A valine on a helix of Prp, a ribosomal processing cysteine protease from Spiroplasma, offers a greasy handhold among polar neighbours. Our starting antibody Fv gathers its heavy-chain loops around that valine and a nearby strand.

Target sequence: MVQAKVTFREQTIQLIEITGHAEAGEFGNDLVCAGITAIVSGALNGLDLLHHSKVKLTVLENQIIIKVIKQDSDLQKLLQFLLIQLQTINVQYPKNFAIEEVL

Starting antibody: VH: EVQLLESGGGLVQPGGSLRLSCAASGLISNLYMLTWVRQAPGKGLEWVSGILAINNEIYYADSVKGRFTISRDNSKNTLYLQMNSLRAEDTAVYYCAKFNYSRYLLDYWGQGTLVTVSS VL: DIQMTQSPSSLSASVGDRVTITCRSSQGVDRFLAWYQQKPEKAPQSLIYAATKLQSGVPSRFSGSGSGTDFTLTISNLQPEDFATYYCQQYDEGLITFGGGTKVEIK

This is the structural model for those sequences.
């Protein structure tokens, strides 16, 4: 199962951690993993190209970490867009993808 | 932090209509569904309807389909339940409640508003 | 619609007892099962989510177990404040269903 943990501070996104995205399985789980991988890979490239100095991006074998270094209103719009895409998958496939939101 | 406050309950005749409101505050994420849950006097809990925050998808219990309409005014953070063609079995305390999509439970509840359907 | 069968409908117990309440779904609900406590004339309060996990502030004498279709709420060392009605609740594809409730009365 893919899991995301989103940490907020003062109603802004500070940290997004994604784990389990590399685990393949039966048909429904493979589809969810592929969708999340596509969304997150695009977001990582966009954040790197548009906000390189304001985020720290870590990609490990089974973990992706997006950490805000310096808050920026345009950066937050991009992070909120990413979060909404992940939330959209979560509500459609709750057995295959979980999101924990920490305030 | 999250607060839910229902209003609009009262006495109504069978076949009549009533609109319930729920003022909501403290909602931060999109991972929730705003819901109505009712409880007839001396009876158990019955989920009535919900509206999913992220995409406004709407769900109804079979017992109320075609008679009840859920809606939301995001500009006022207000949830509504329009109840038409009311029947005696609709008599209940109606709760506004927030369904948490991380934990799959109703984590915040209002205090309820009483709807009595009687001649 | 998924039907939830909760048993017993009522029980009587003494302070200090261990009580067990069961909930069975007509179809598998995975881990998407919650338990609630409701005291007279008050809104329900959540106790357990994901079948086994305690909500914040809930005493450790409450525990949940089960998966799939068969679920159990256990109250160890029953206290006077545990006199209440308990409900299970499932979620599946936007729809929510409660069990019929179990009234716990102190002897």
């Amino acid at each position: 199962m893919v899991q995301a943990k989103v940490t907020f501070r003062e109603q802004t996104i500070q940290l997004i951690e994604i784990t389990g995205h590399a685990e393949a399985g039966e048909f429904g789980n493979d589809l969810v993993c592929a969708g999340i991988t596509a969304i997150v890979s695009g977001a990582l490239n966009g954040l790197d190209l548009l906000h390189h100095s304001k985020v720290k991006l870590t990609v490990l074998e089974n973990q992706i970490i997006i950490k805000v270094i310096k808050q920026d209103s345009d950066l937050q719009k991009l992070l909120q867009f990413l979060l909404i895409q992940l939330q959209t998958i979560n509500v459609q496939y709750p057995k295959n993808f979980a999101i924990e939101e920490v305030l | 932090e999250v607060q839910l406050l229902e209003s609009g309950g009262g006495l109504v005749q069978p076949g009549g209509s009533l609109r319930l409101s729920c003022a909501a505050s403290g909602l931060i994420s999109n991972l929730y569904m705003l819901t109505w849950v009712r409880q007839a006097p001396g009876k158990g809990l019955e989920w009535v309807s919900g509206i999913l925050a992220i995409n406004n998808e709407i769900y109804y219990a079979d017992s109320v389909k075609g008679r009840f309409t859920i809606s939301r005014d995001n500009s006022k953070n207000t949830l509504y339940l329009q109840m038409n063609s009311l029947r005696a079995e609709d008599t209940a305390v109606y709760y506004c409640a927030k369904f948490n999509y991380s934990r799959y439970l109703l984590d915040y509840w209002g205090q309820g508003t009483l709807v009595t359907v009687s001649s | 619609d998924i039907q939830m069968t909760q048993s017993p409908s009522s029980l009587s117990a003494s302070v200090g007892d261990r009580v067990t309440i069961t909930c069975r779904s007509s179809q598998g609900v995975d881990r998407f099962l919650a338990w609630y406590q409701q005291k007279p004339e008050k809104a329900p309060q959540s106790l357990i989510y994901a079948a086994t996990k305690l909500q914040s502030g809930v005493p450790s004498r409450f525990s949940g177990s089960g998966s799939g279709t068969d679920f159990t709420l256990t109250i160890s060392n029953l206290q006077p404040e545990d006199f209440a009605t308990y409900y299970c609740q499932q979620y599946d594809e936007g729809l929510i269903t409660f069990g019929g409730g179990t009234k716990v009365e102190i002897k």

Every structure and verdict here is a computed view of the interface, with no laboratory measurement behind it. H: and L: mark the antibody's heavy and light chains, each numbered sequentially, and unprefixed residues belong to the target. Each mutant is made from, and compared with, the best design so far, called the parent.

Problem: Would H:L52V/L:L33F be expected to raise or lower binding?

Solution: Raise it, most likely. In CDR-H2, H:Leu52 rests against Val91, the helix valine, while the shorter H:Val52 only grazes it. Neither side chain at L:33 holds a steady target contact. The contacts do not explain the gain, but both substitutions carry forward.

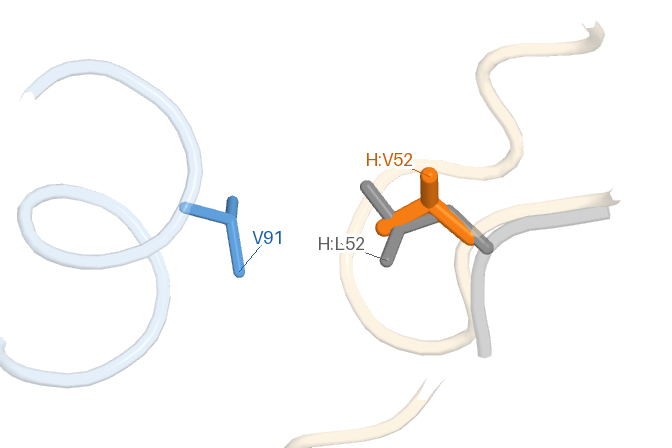
H:L52V beside Val91, with the old side chain gray, the new one orange and target residues blue. Only one of the repeated predictions is pictured each time, with dashes for its possible hydrogen bonds; the text goes by what most predictions agree on, which may be fewer bonds.

Problem: Would you expect H:I28V/H:L31V/H:I54T to loosen the antibody's hold?

Solution: Yes, the predicted hold is far looser, and no reliable pose emerges. In the parent's CDR-H1, H:Ile28 meets Gln11, and H:Leu31 bridges helix residue Gln87 and strand residues Ile99 and Glu101. H:Ile54 of CDR-H2 covers Ile84, Gln87 and Val91. Trimming all three probably removes too much nonpolar surface.

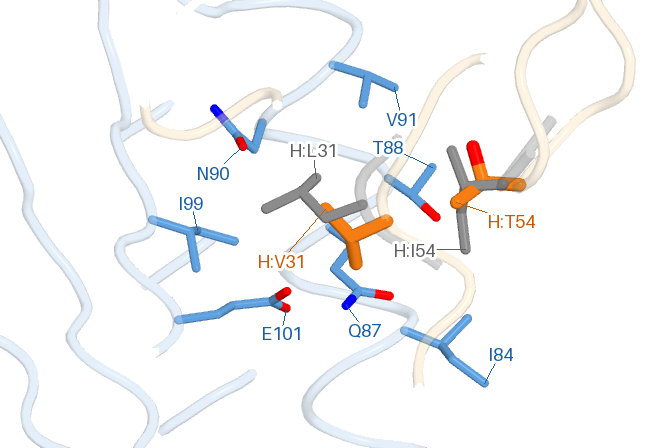
H:L31V/H:I54T laid onto the parent's pose near Ile84, Gln87, Val91 and Ile99.

Problem: Could you say whether H:I28L/H:L31G favours binding?

Solution: It is predicted to be about neutral, so the parent stays. H:Leu28 keeps Gln11 and adds Phe8. H:Gly31 gives up the leucine's packing but hydrogen bonds to Gln87 through its backbone. These gains and losses may cancel.

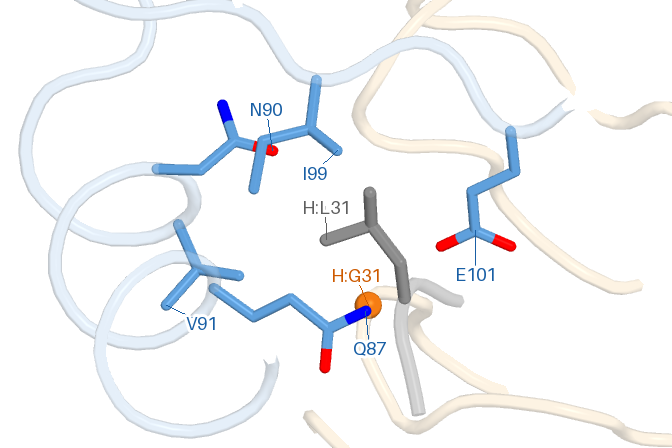
H:L31G near Gln87, Ile99 and Glu101.

Problem: Should H:L31Y/H:Y101M raise or lower binding?

Solution: Lower it, most likely. H:Tyr31 keeps Gln87 and gains a hydrogen bond to Asn90, but leaves Ile99 and Glu101. In CDR-H3, H:Met101 only brushes Asn90 and Val91, where the tyrosine lay against Val91. H:Ser29 loses its hydrogen bonds to Gln87 and Glu101, and H:Tyr104 leaves Pro94. A new salt bridge from L:Asp92 to Lys95 apparently cannot compensate.

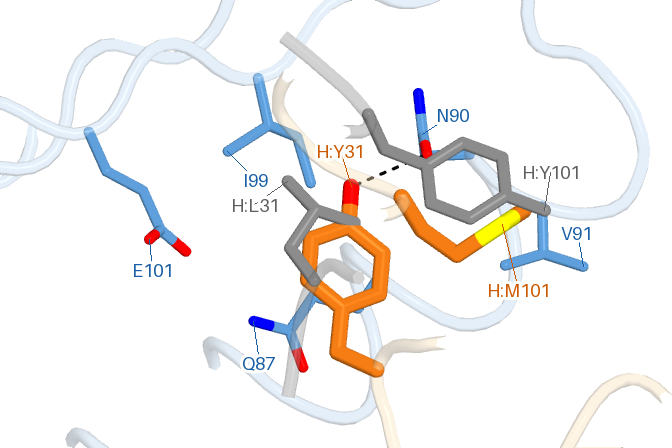
H:L31Y/H:Y101M near Gln87, Asn90 and Val91.

Problem: Would H:I28V/H:Y101W loosen the hold?

Solution: Yes, it is predicted to loosen. H:Trp101 meets Val91 as the tyrosine did, finding no new partner for its larger ring system. H:Val28 loses the isoleucine's contact with Gln11. Lost reach is a plausible cause, though the tryptophan may contribute.

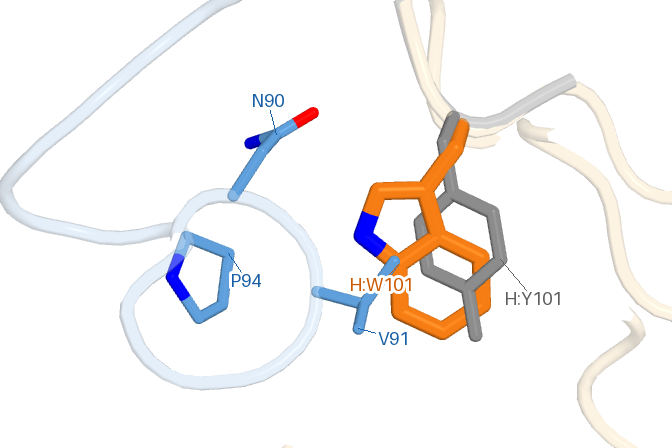
H:Y101W beside Asn90, Val91 and Pro94.

Problem: Is H:I54V/H:N56G a favourable change?

Solution: Yes, it is predicted to be favourable, and this mutant becomes the parent. H:Val54 lets go of Ile84 but stays against Gln87 and Val91. Position H:56 has no steady target contact before or after. Glycine might let CDR-H2 bend more comfortably, but the contacts give no clear reason.

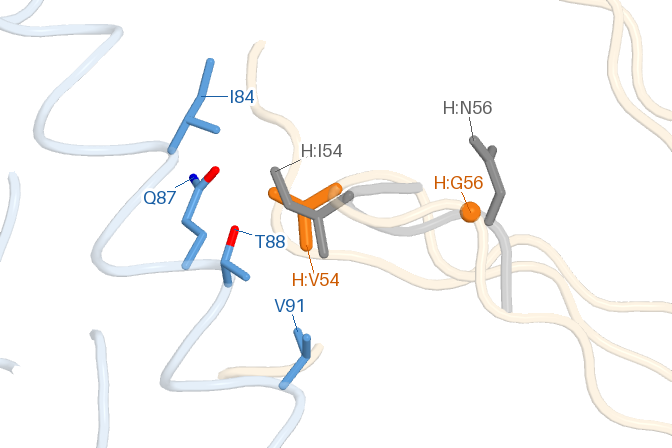
H:I54V/H:N56G near Ile84, Gln87 and Val91.

Problem: Would H:L31Y/H:Y101G be expected to raise or lower binding?

Solution: Lower it sharply, most likely, with no dependable pose. Glycine removes the ring that covered Val91, while tyrosine puts a bulky ring where H:Leu31 fitted between Gln87, Ile99 and Glu101. Both mutants carrying H:Tyr31 fare poorly, although neither tests it alone.

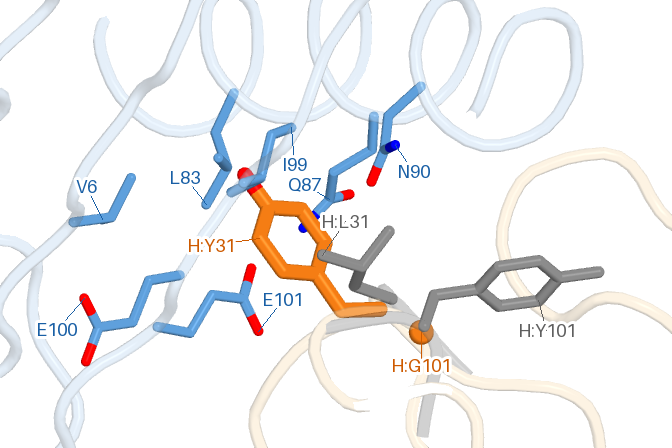
H:L31Y/H:Y101G laid onto the parent's pose near Gln87, Ile99 and Glu101.

Problem: Would you expect H:N30H/L:V29I to loosen the hold?

Solution: No, the predicted hold is about unchanged, and the parent stays. H:Asn30 only skims Ile84 and Gln87, whereas the histidine ring settles against Ile84. H:Ser29 loses its hydrogen bond to Gln87, perhaps offsetting that gain. Position L:29 stays without steady target contact.

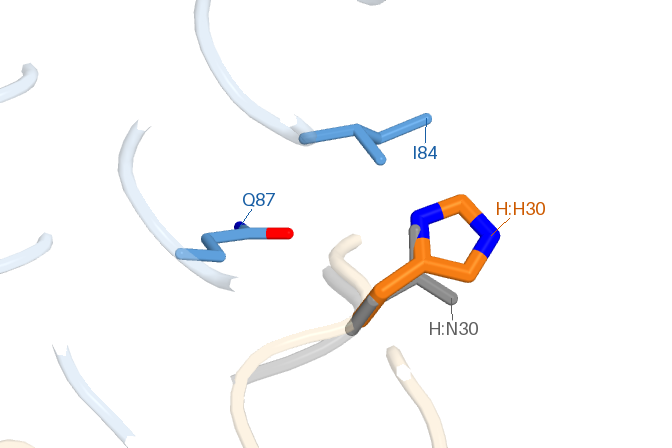
H:N30H beside Ile84 and Gln87.

Problem: Could you say whether H:N30M/H:S102G/L:R31T favours binding?

Solution: No, it is predicted to be strongly unfavourable. H:Met30 only grazes Gln87. H:Gly102 lacks the hydroxyl that bonded to the Ile99 backbone, and L:Thr31 loses the arginine's contact with Met1 and its hydrogen bond to the Pro94 backbone. H:Tyr104 also leaves Pro94, and L:Phe32 leaves Pro94 and Lys95. Although H:Val54 gains Thr88, this side of the interface seems to come unfastened.

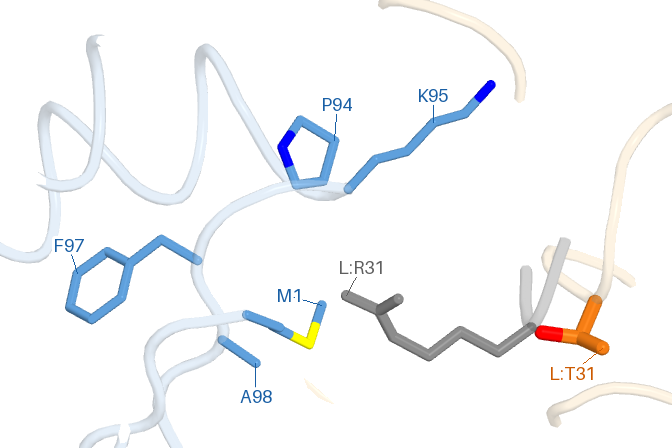
L:R31T near Met1, Pro94 and Lys95.

Problem: Should H:V54T/H:Y104M raise or lower binding?

Solution: Lower it greatly, most likely. Threonine resembles valine in shape but swaps a methyl for a hydroxyl, and its contact with Gln87 and Val91 is faint. H:Met104 scarcely reaches Pro94, which the tyrosine covered, and H:Ser29 loses its bond to Gln87. H:Ile28 gains Leu103 and H:Leu31 gains Asn90, but the weakened nonpolar packing probably matters more.

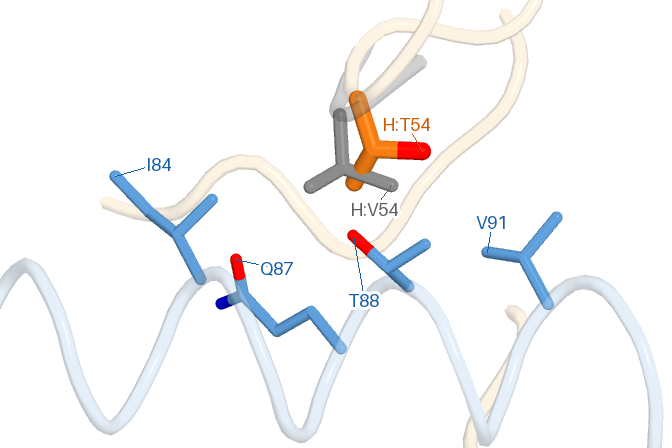
H:V54T beside Ile84, Gln87, Thr88 and Val91.

Problem: Would H:N30H/H:Y101M/H:L106F loosen the hold?

Solution: No, it is predicted to tighten it, and all three substitutions carry forward. H:His30 again rests on Ile84, and flexible, nonpolar H:Met101 takes over the tyrosine's contact with Val91. Position H:106 has no steady target contact either way, and H:Tyr104 slips from Pro94. The histidine appeared earlier in a neutral mutant and the methionine in a poorer one, so context or an indirect effect of H:Phe106 may matter.

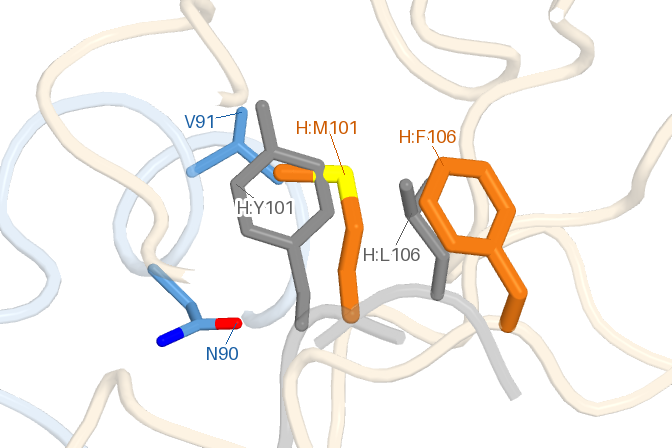
H:Y101M/H:L106F near Asn90 and Val91.

Problem: Is H:H30N/H:L31N a favourable change?

Solution: No, it is predicted to be unfavourable. H:Asn30 trades the ring's packing with Ile84 for light touches on Ile84 and Gln87. H:Asn31 keeps Gln87 but loses Ile99 and Glu101. Small amides seem poor replacements beside these two isoleucines.

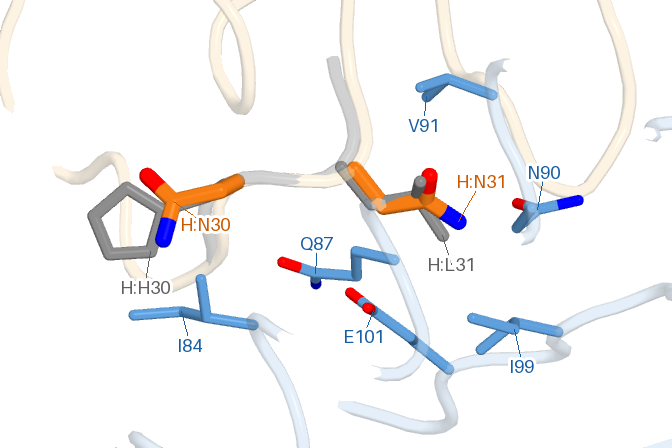
H:H30N/H:L31N near Ile84, Gln87, Ile99 and Glu101.

Problem: Would H:H30N/H:V54D be expected to raise or lower binding?

Solution: Lower it severely, most likely, leaving no trustworthy pose. The histidine that met Ile84 is gone, and a charge replaces the valine lying against Gln87 and Val91. Earlier parents manage with H:Asn30, so suspicion falls on aspartate, which is costly to bury against a nonpolar surface.

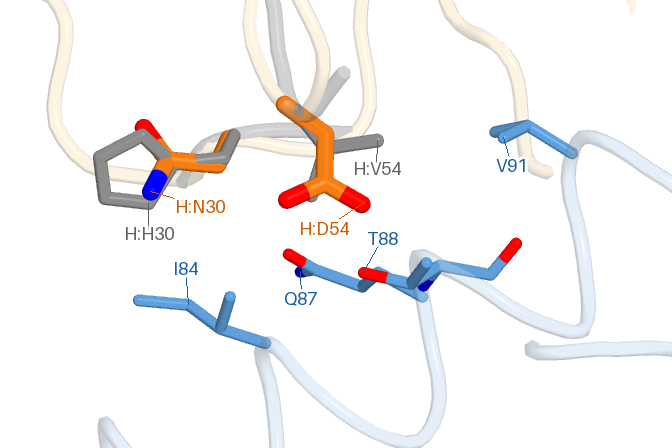
H:H30N/H:V54D laid onto the parent's pose near Ile84, Gln87 and Val91.

Problem: Would you expect H:V54M/H:Y104H/L:R31I to loosen the hold?

Solution: Yes, drastically, as the prediction finds no convincing pose. Methionine may be too long for the place H:Val54 fills beside Gln87 and Val91. Isoleucine cannot reproduce the hydrogen bond from L:Arg31 to the Pro94 backbone. H:Tyr104 only brushes Asn90 and Pro94 in this parent, but its replacement cannot be cleared of blame.

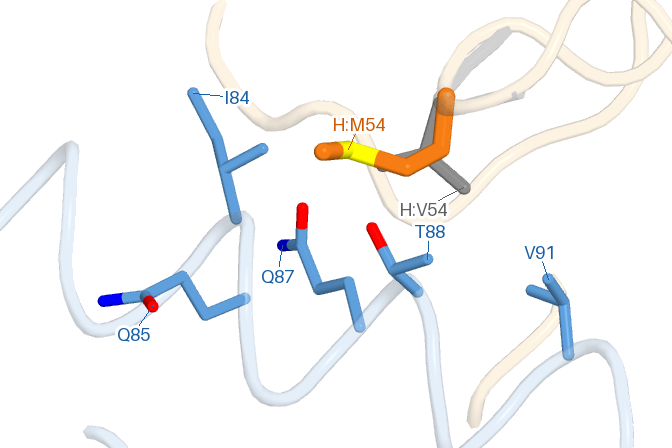
H:V54M laid onto the parent's pose near Gln87, Thr88 and Val91.

Problem: Could you say whether H:I28T/H:H30N favours binding?

Solution: No, it is predicted to be unfavourable. H:Ile28 lies against Phe8 and Gln11, and the smaller, more polar threonine holds neither. H:Asn30 leaves Ile84 and hydrogen bonds to Gln87, while H:Ser29 loses its own bond there. The L:Asp92 salt bridge to Lys95 appears again, but seemingly does not repay the lost packing.

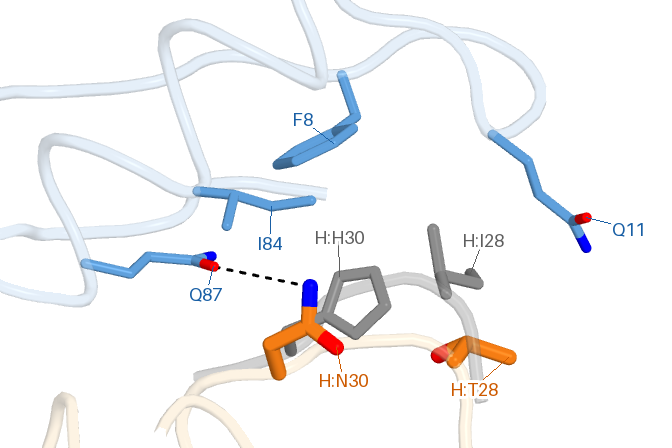
H:I28T/H:H30N near Phe8, Gln11, Ile84 and Gln87.

Problem: Should H:S29E/H:L31G/H:V54I raise or lower binding?

Solution: Lower it steeply, most likely. H:Glu29 loses the serine's hydrogen bonds to Gln87 and Glu101, H:Gly31 hardly reaches Gln87, and H:Ile28 leaves Gln11. H:Ile54 adds Ile84 and Thr88, and H:Arg103 bonds to the Glu101 backbone, without rescuing the mutant. H:Gly31 and H:Ile54 were tolerated together earlier, which points toward the glutamate, perhaps repelled by Glu101.

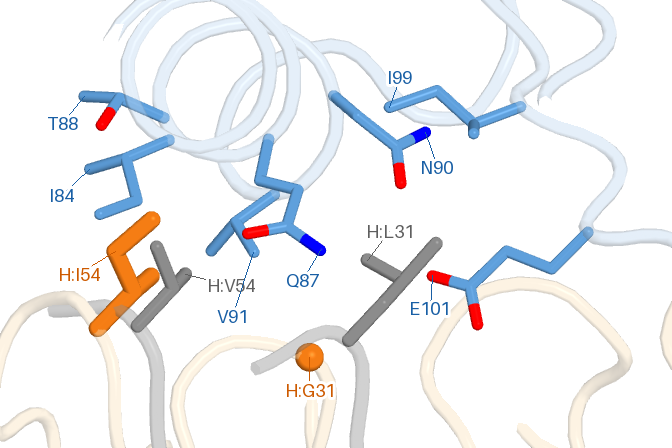
H:L31G/H:V54I near Ile84, Gln87, Thr88 and Val91.

Problem: Would H:S29D/H:S102L loosen the hold?

Solution: Yes, the predicted hold is far weaker, with no credible pose. Aspartate brings a negative charge to where H:Ser29 bonded with Gln87 and Glu101. Leucine adds bulk and removes the hydroxyl through which H:Ser102 bonded to the backbone of Ile99 and Glu101. Either could be responsible.

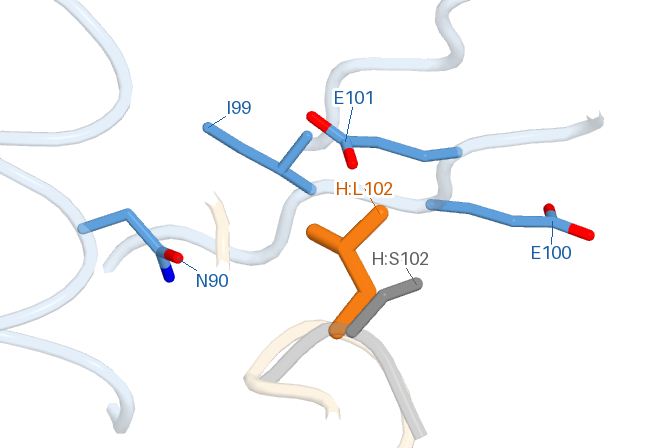
H:S102L laid onto the parent's pose beside Asn90, Ile99, Glu100 and Glu101.

The best design overall is the parent that emerges from H:N30H/H:Y101M/H:L106F, and it also carries H:L52V/H:I54V/H:N56G/L:L33F. It is predicted to bind far better than the starting antibody, with a confidently modelled interface.

Final antibody: VH: EVQLLESGGGLVQPGGSLRLSCAASGLISHLYMLTWVRQAPGKGLEWVSGIVAVNGEIYYADSVKGRFTISRDNSKNTLYLQMNSLRAEDTAVYYCAKFNMSRYLFDYWGQGTLVTVSS VL: DIQMTQSPSSLSASVGDRVTITCRSSQGVDRFFAWYQQKPEKAPQSLIYAATKLQSGVPSRFSGSGSGTDFTLTISNLQPEDFATYYCQQYDEGLITFGGGTKVEIK

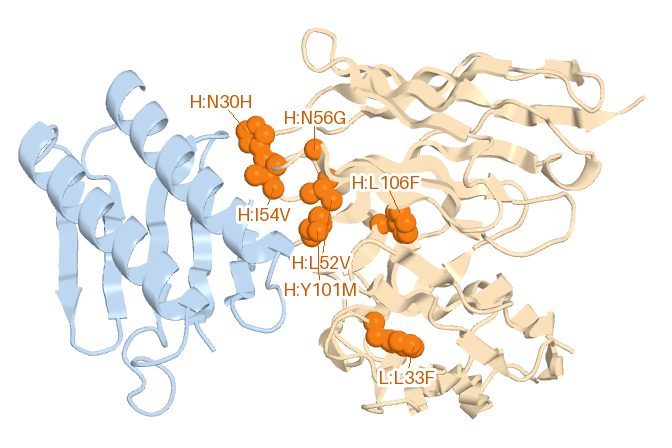
The final complex, with the target pale blue, the antibody pale orange and side chains that differ from the start as orange spheres.

What does this target want from a binder? On the helix, the predictions favour nonpolar cover for Val91, from compact valines at H:52 and H:54 and methionine at H:101, with H:His30 against Ile84. They favour isoleucine or leucine at H:28 to reach Phe8 and Gln11, and leucine at H:31 to span Gln87, Ile99 and Glu101.

Around that packing, they favour small hydrogen-bonding side chains: H:Ser29 for Gln87 and Glu101, and H:Ser102 for the strand's backbone. At the target's loop, L:Arg31 bonds to the Pro94 backbone while aromatic L:Phe32 covers Pro94 and Lys95.

Since substitutions always come in groups, the warnings are inferences. The predictions argue against acids at H:29, polar or charged residues at H:54, shorter side chains at H:28, tyrosine at H:31, glycine at H:101, and replacing H:Ser102 or L:Arg31. They give little reason to trade established packing for a new salt bridge or hydrogen bond.